# Side-chain swaps in a nanobody against ACP phosphodiesterase

Target, ACP phosphodiesterase from Bacteroidota: MNYLAHIFLSFGDEKVAIGNVIADFVKGKKLNNYETDIRKGILIHREIDSFTDQHSLVRQGKRRLSAYRHYSGVIMDMYYDHLLAKNWSKYSDEPLQEFTSRYYRLFSDHRELIPDKANYLLYHMSRGDWLYNYQFEEGLHAALSGMAKRTPYESGMEHAITELKRDMDVLEEEFAVFFDEIIHHIHIFTAQLEAE

Starting nanobody: QVQLVESGGGLVQAGGSLRLSCVVSGSVFRIYSMGWYRQAPGKQRELVAAIDSGDRTYYVDSVKGRFTISKDNAKKTVYLQMNSLKPEDTADYFCNLRSQDPENPKVWGQGTQVTVSS

In silico complex, binder last:
């Protein structure tokens, strides 16, 4: 799962959403340098990734992408953000445009709490409206192409729209089941963190 | 503006039953989870039971088979039926809700005391 899903699975908690989007820039014990609710967001991010990486439907999707080798995971993460954005009204009564605009503003308003590398990413994400555009194949293609340029090895990720179209029907079915399960799992995980 | 009001606590002998109620006062946009937490003196607060908008439930292992969470959407109320109570269940019980309302993403009640005597 990538940024759109991580923000959604923060369930409206602003500090948790900040922790969720910065987690890739925070290693090991450095999460202890953050206030409690941002730290919870980092922990929730890690739980989302763990649940996703171990899920049988996600593993089936990666096997269909075996030609991409170790990039298959990143491609599946982008497929799932695309499917979330495309099917947004099933999961939220708030229009996707209003949701994404609100979180771009949230991150801009809290840049003092956010690492410099994450601020750079979030600034460009907001100016390019990346999260809103994930609903479109063109937006997904642009995201995959941008990641392919930043990899140290040729990944071929810019071509993964081909497999999206090939596998769309099964991906829609798998995503619907998977996302219902992770929503419940992360609700409970979050509730358990609140007890502490 | 949004408040949670718990009731139904009290003193009960071991093996007895209580039913806790939590009423949502005010308007909150789309509640997606409600839960019961408890805190005994000197201990951390723990999640006891939760129910989501799809009626999916969670229970901590120590209460499985004894406690049941339920809701009444028309009355804006969540219940915790507590059977076969043990002295270890003695605590303050708190209701909590989580919502998509940006002004009320998380709301806590004031708590209701449950005391289980041997």
């Amino acid at each position: 799962m990538n940024y759109l899903a991580h923000i959604f699975l923060s369930f409206g908690d602003e500090k948790v959403a900040i922790g969720n989007v910065i987690a890739d820039f925070v290693k090991g014990k450095k999460l202890n340098n953050y206030e409690t609710d941002i730290r919870k967001g980092i922990l929730i991010h890690r739980e989302i990734d763990s649940f996703t990486d171990q899920h049988s439907l996600v593993r089936q999707g990666k096997r269909r992408l075996s030609a991409y080798r170790h990039y298959s995971g990143v491609i599946m993460d982008m497929y799932y953000d695309h499917l979330l954005a495309k099917n947004w009204s099933k999961y939220s009564d708030e229009p996707l445009q209003e949701f994404t605009s609100r979180y771009y503003r949230l991150f801009s308003d809290h840049r003092e709490l956010i690492p410099d590398k994450a601020n750079y990413l979030l600034y460009h994400m907001s100016r390019g409206d990346w999260l809103y555009n994930y609903q479109f194949e063109e937006g997904l293609h642009a995201a995959l192409s941008g990641m392919a340029k930043r990899t140290p090895y040729e990944s071929g990720m810019e071509h993964a729209i081909t497999e999206l179209k090939r596998d769309m029907d099964v991906l829609e079915e798998e995503f619907a089941v998977f996302f219902d399960e992770i929503i419940h799992h992360i609700h409970i995980f979050t509730a358990q963190l609140e007890a502490e | 503006q949004v408040q949670l009001v718990e009731s139904g606590g009290g003193l009960v002998q071991a093996g007895g039953s209580l039913r806790l109620s939590c009423v949502v006062s005010g308007s909150v946009f789309r509640i997606y989870s409600m839960g019961w937490y408890r805190q005994a003196p000197g201990k951390q607060r723990e999640l006891v039971a939760a129910i989501d908008s799809g009626d999916r439930t969670y229970y901590v292992d120590s209460v499985k088979g004894r406690f049941t969470i339920s809701k009444d959407n028309a009355k804006k109320t969540v219940y915790l039926q507590m059977n076969s109570l043990k002295p270890e269940d003695t605590a303050d019980y708190f209701c909590n809700l989580r919502s998509q309302d940006p002004e009320n993403p998380k709301v806590w009640g004031q708590g209701t005391q449950v005391t289980v005597s041997s």

The site centered on a helical stretch of the target, from D180 to A195, and on its loop residues F11 and D93. The nanobody's CDR1 reached those loops, CDR2 lay along the helix, and CDR3 formed salt bridges with target D13 and E194. Numbering is sequential along each chain and follows no antibody scheme.

All structures and binding changes were predicted computationally, and none was confirmed by measurement. Each variant was built on, and compared with, the best design so far, called the template.

## D52->H, R56->S and T57->A

The binder bearing these swaps was predicted to underperform the template. Binder D52 had hydrogen-bonded to target H184 and R56 had formed a salt bridge with target D180, while T57 only grazed the surface. The variant could not be placed reliably, but serine probably could not replace arginine's reach and charge.

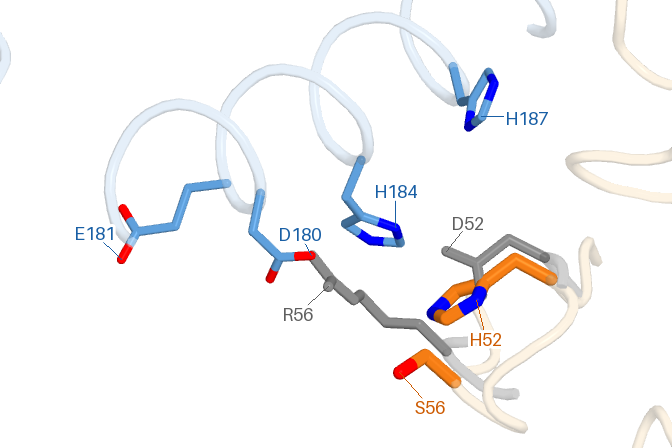
D52->H and R56->S are laid onto the template's pose near target D180, H184 and H187, with old side chains gray, new ones orange and target residues blue. Dashes in these pictures mark polar contacts in a single prediction; the discussion ignores those that don't recur across predictions.

## R56->M and R98->V

This variant's affinity was estimated to be lower than the template's. The two arginines had paired with target D180 and E194, respectively. No dependable pose emerged, though neither uncharged replacement could have kept a salt bridge.

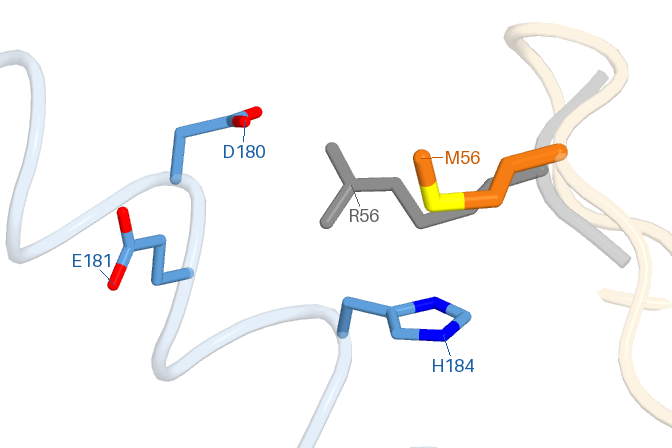
R56->M is overlaid on the template's pose beside target D180, E181 and H184.

## Y58->L, Q100->N and P105->D

Predicted binding after these swaps was reduced. Binder Y58 had rested on target I188 and hydrogen-bonded to Q192, P105 had lain against target G12, and Q100 had brushed the target's Y91–D93 loop. With the new pose uncertain, the contacts could not explain the decline.

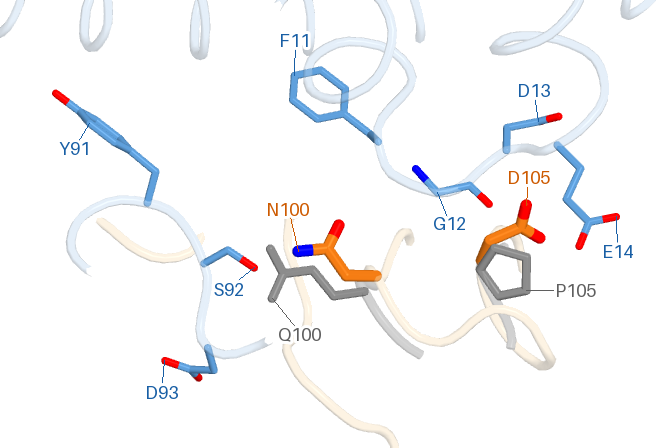
Q100->N and P105->D are placed on the template's pose near target F11–E14 and Y91–D93.

## F29->Y, Y58->F and E103->K

The binder bearing these swaps was predicted to outperform the template by a wide margin, and it became the new template. Lacking the hydroxyl, binder F58 lost the hydrogen bond to target Q192 but lay against both that residue and I188. Binder F29 had only grazed target D93, and neither Y29 nor either residue at 103 held a lasting contact. These small differences did not explain so large a gain, and no single swap could be credited.

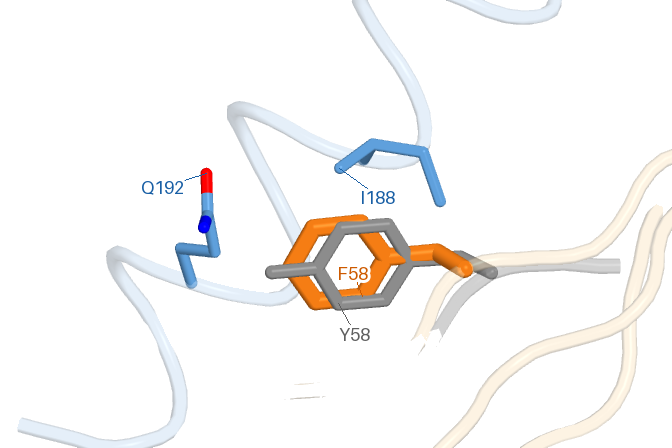
Y58->F is shown beside target I188 and Q192.

## S33->A and F58->Y

Affinity was estimated to be close to that of the template, which was kept. Binder A33 still touched target H187 but lost serine's hydrogen bond to it, while Y58 regained the bond to target Q192. The two changes may have offset each other, or neither bond may have mattered much.

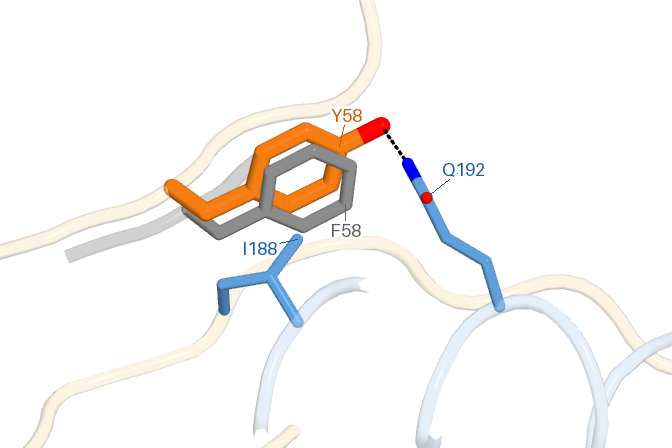
F58->Y is shown with target I188 and Q192.

## Y32->F and A50->R

Modelled binding after this pair fell sharply. Binder F32 kept tyrosine's contact with target F11 and added I183 and H187. Where A50 had scarcely reached the helix, R50 hydrogen-bonded to target H187 and pressed on A191. However, binder R30 lost its contact with target S92, and Q100 its bond to the target's D93 backbone. A bulky arginine may have disturbed the binder's seating.

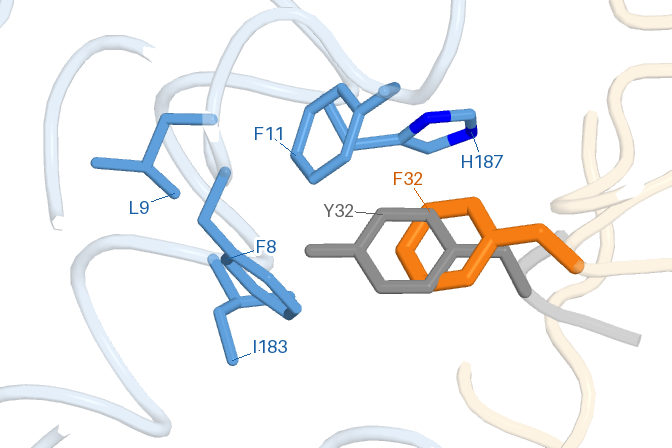
Y32->F is shown among target F8, L9, F11, I183 and H187.

## R30->Y and R56->L

This binder was predicted to fall far short of the template. Its R30 had held a target loop through backbone hydrogen bonds to K90 and Y91 and a salt bridge to D93, while its R56 had held target D180. No reliable pose was found, plausibly because both charge pairs were removed together.

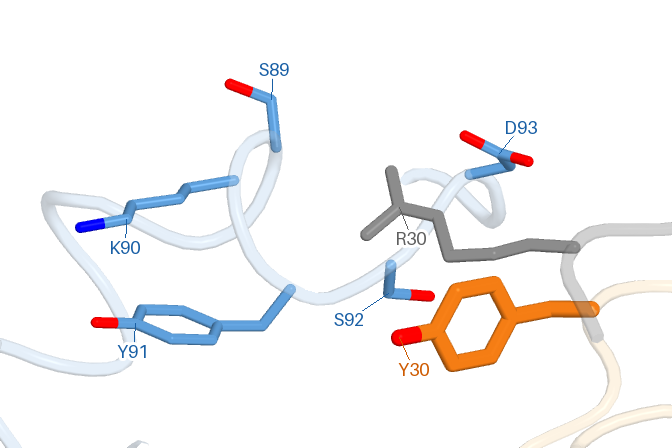
R30->Y is shown beside target residues S89–D93.

## F58->W and R98->S

The variant's estimated affinity was much lower than the template's. Binder W58 stayed on target I188 but lost the contact with Q192. Binder S98 gave up the salt bridge to target E194 and merely skimmed H187. Either loss could have contributed.

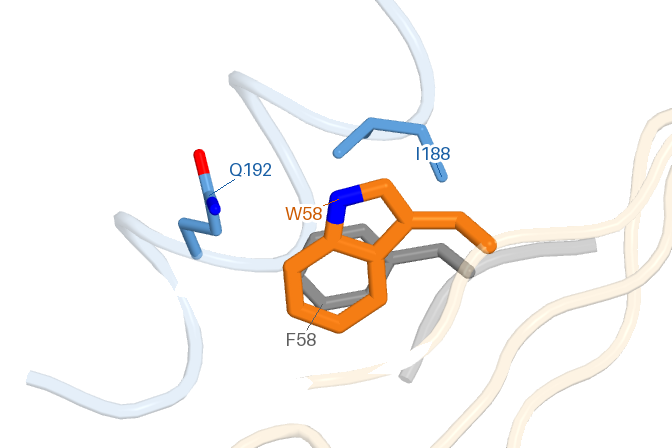
F58->W is shown next to target I188 and Q192.

## A50->T and Q100->F

Binding after these swaps was predicted to weaken. Binder T50 gained a hydrogen bond to target H187. Binder F100 settled against target F11, abandoning glutamine's bonds to the target backbone at Y91 and D93. Binder R30 and D52 also lost hydrogen bonds, so the new contacts apparently did not repay the polar ones given up.

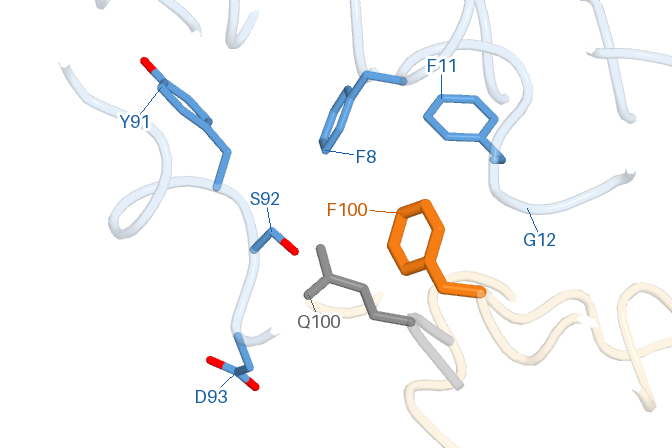
Q100->F is shown with target F8, F11, G12 and Y91–D93.

## R56->M and P102->G

In the predictions, this binder greatly underperformed the template. Its M56 remained against target H184 but lost the salt bridge and backbone bond to D180. Binder P102 had touched the target's R102, whereas G102 only brushed target E14. Losing the hold on D180, loosening CDR3 with glycine, or both, may have been responsible.

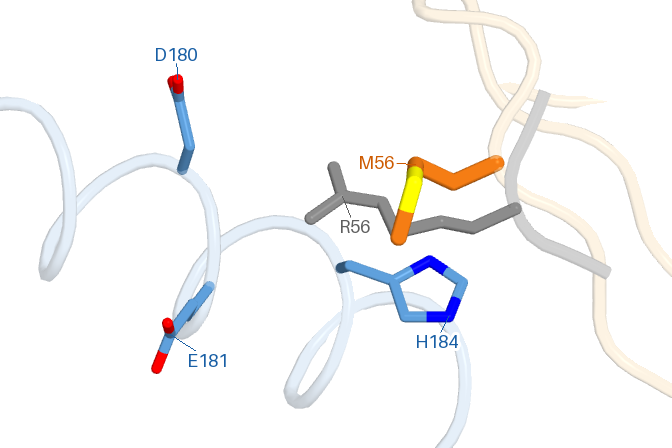
R56->M is shown beside target D180, E181 and H184.

## F58->D and Q100->F

Affinity was estimated to be far below the template's, and the pose was unresolved. Aspartate put a charge where the binder's ring had covered target I188, probably a poor match for that nonpolar side chain. Binder F100 also lacked the amide with which glutamine could bond to the target loop.

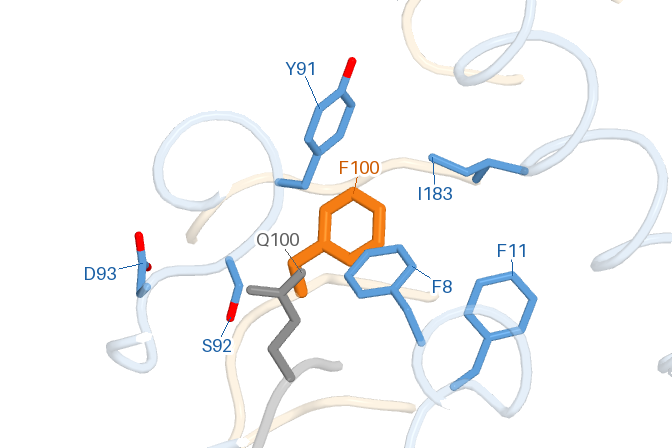
Q100->F is shown near target F8, F11, Y91–D93 and I183.

## Y32->R, S33->H and F58->W

Computed binding after these swaps was reduced. Binder R32 left target F11 for the backbone of Y91. Binder H33 touched target H187 without serine's hydrogen bond, and W58 again met target I188 but not Q192. New contacts with target E194 seemingly did not compensate.

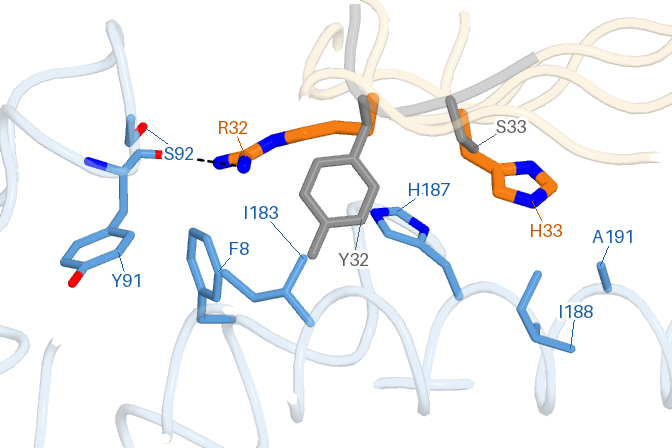
Y32->R and S33->H are shown amid target residues including Y91, H187 and I188.

## D52->A and R56->K

The binder bearing this pair was predicted to do much worse than the template. Both new side chains touched target H184, but aspartate's hydrogen bond to it vanished, as did arginine's bonds to target D180. Positive charge alone did not preserve the salt bridge, perhaps because lysine is shorter and offers fewer hydrogen-bonding directions.

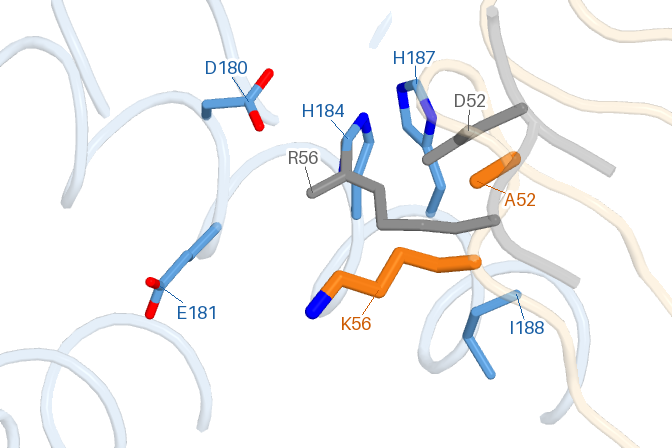
D52->A and R56->K are shown along target D180, E181, H184, H187 and I188.

## Y32->V, A50->I and R56->L

This variant's affinity was estimated to be lower than the template's. Binder I50 gained packing against target H187 and A191. The short V32, however, hardly reached target F11, and L56 kept target H184 while losing D180. Those losses probably outweighed the added packing.

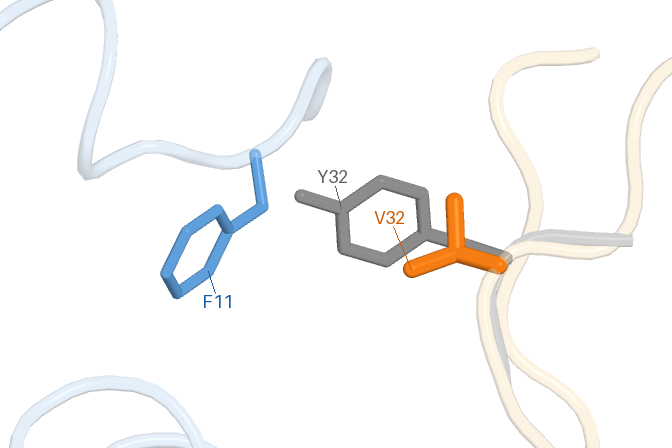
Y32->V is shown beside target F11, with the old binder laid onto the new pose.

## Y32->F and S33->L

Predicted binding after these swaps improved, and the variant became the template. Binder F32 touched target H187 as well as F11, and L33 traded serine's hydrogen bond for packing across target H187 and I188. The pose shifted, bringing binder L47 against target Q192 and costing binder R30 its bonds to the target backbone. A broader nonpolar patch plausibly explained the gain. Since Y32->F had fared badly alongside A50->R, its partner swap appeared to matter.

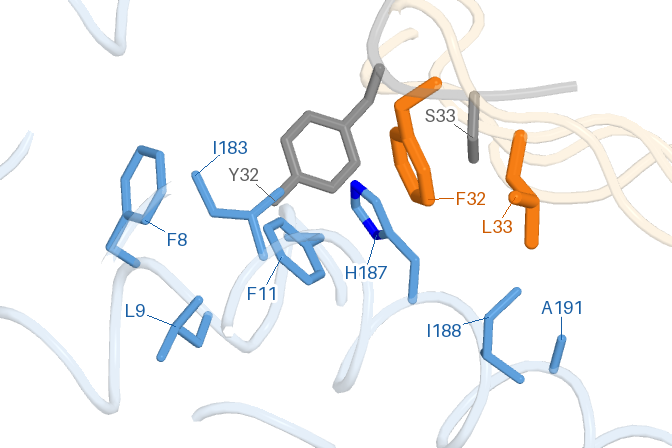
Y32->F and S33->L are shown among target residues including F11, H187 and I188.

## G54->L and R56->M

This binder was predicted to perform like the template, which was retained. Its M56 lost arginine's bonds to target D180 and lay against E181 and H184. Binder L54 reached target D180, where glycine had made no lasting contact. Binder T57 also gained a backbone bond to target H184, and R98 a salt bridge to target E194. Together these may have made up for the arginine.

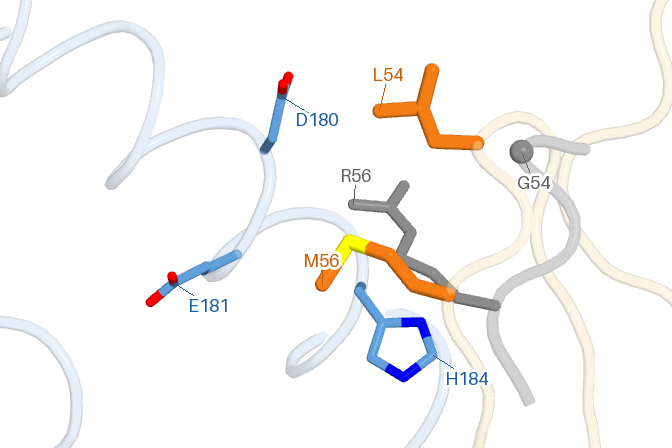
G54->L and R56->M are shown beside target D180, E181 and H184.

## The resulting design and what the target favored

The best design carried F29->Y, Y32->F, S33->L, Y58->F and E103->K. It was predicted to bind far better than the starting nanobody, with moderate confidence in the modelled interface.

Final sequence: QVQLVESGGGLVQAGGSLRLSCVVSGSVYRIFLMGWYRQAPGKQRELVAAIDSGDRTFYVDSVKGRFTISKDNAKKTVYLQMNSLKPEDTADYFCNLRSQDPKNPKVWGQGTQVTVSS

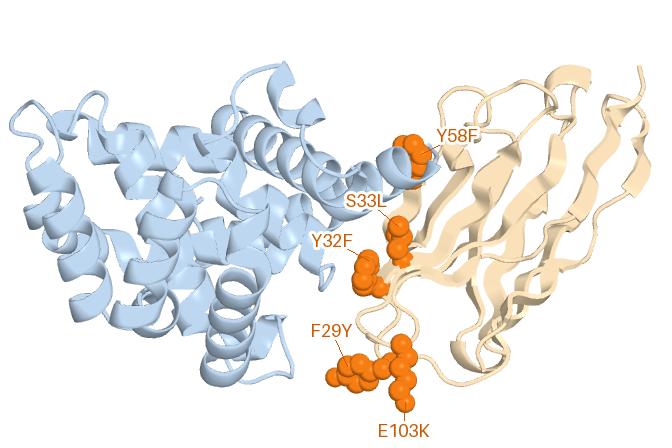
The final complex is shown with the target pale blue, the binder pale orange and the side chains changed from the start as orange spheres.

The predictions favored a nonpolar center, with binder F32, L33 and F58 covering target F11, H187 and I188, and framework Y37 and L47 meeting target A191. Polar partners surrounded it: binder R30, R56 and K106 paired with target D93, D180 and E194, respectively, and binder D52 hydrogen-bonded to target H184.

Because swaps always came in groups, the cautions are tentative. The predictions disfavored enlarging binder A50, removing the ring at 32, putting leucine, tryptophan or aspartate at 58, and replacing R30, D52, R98 or Q100. They also favored keeping R56, whose loss was tolerated only in the variant where leucine at 54 supplied another contact with target D180.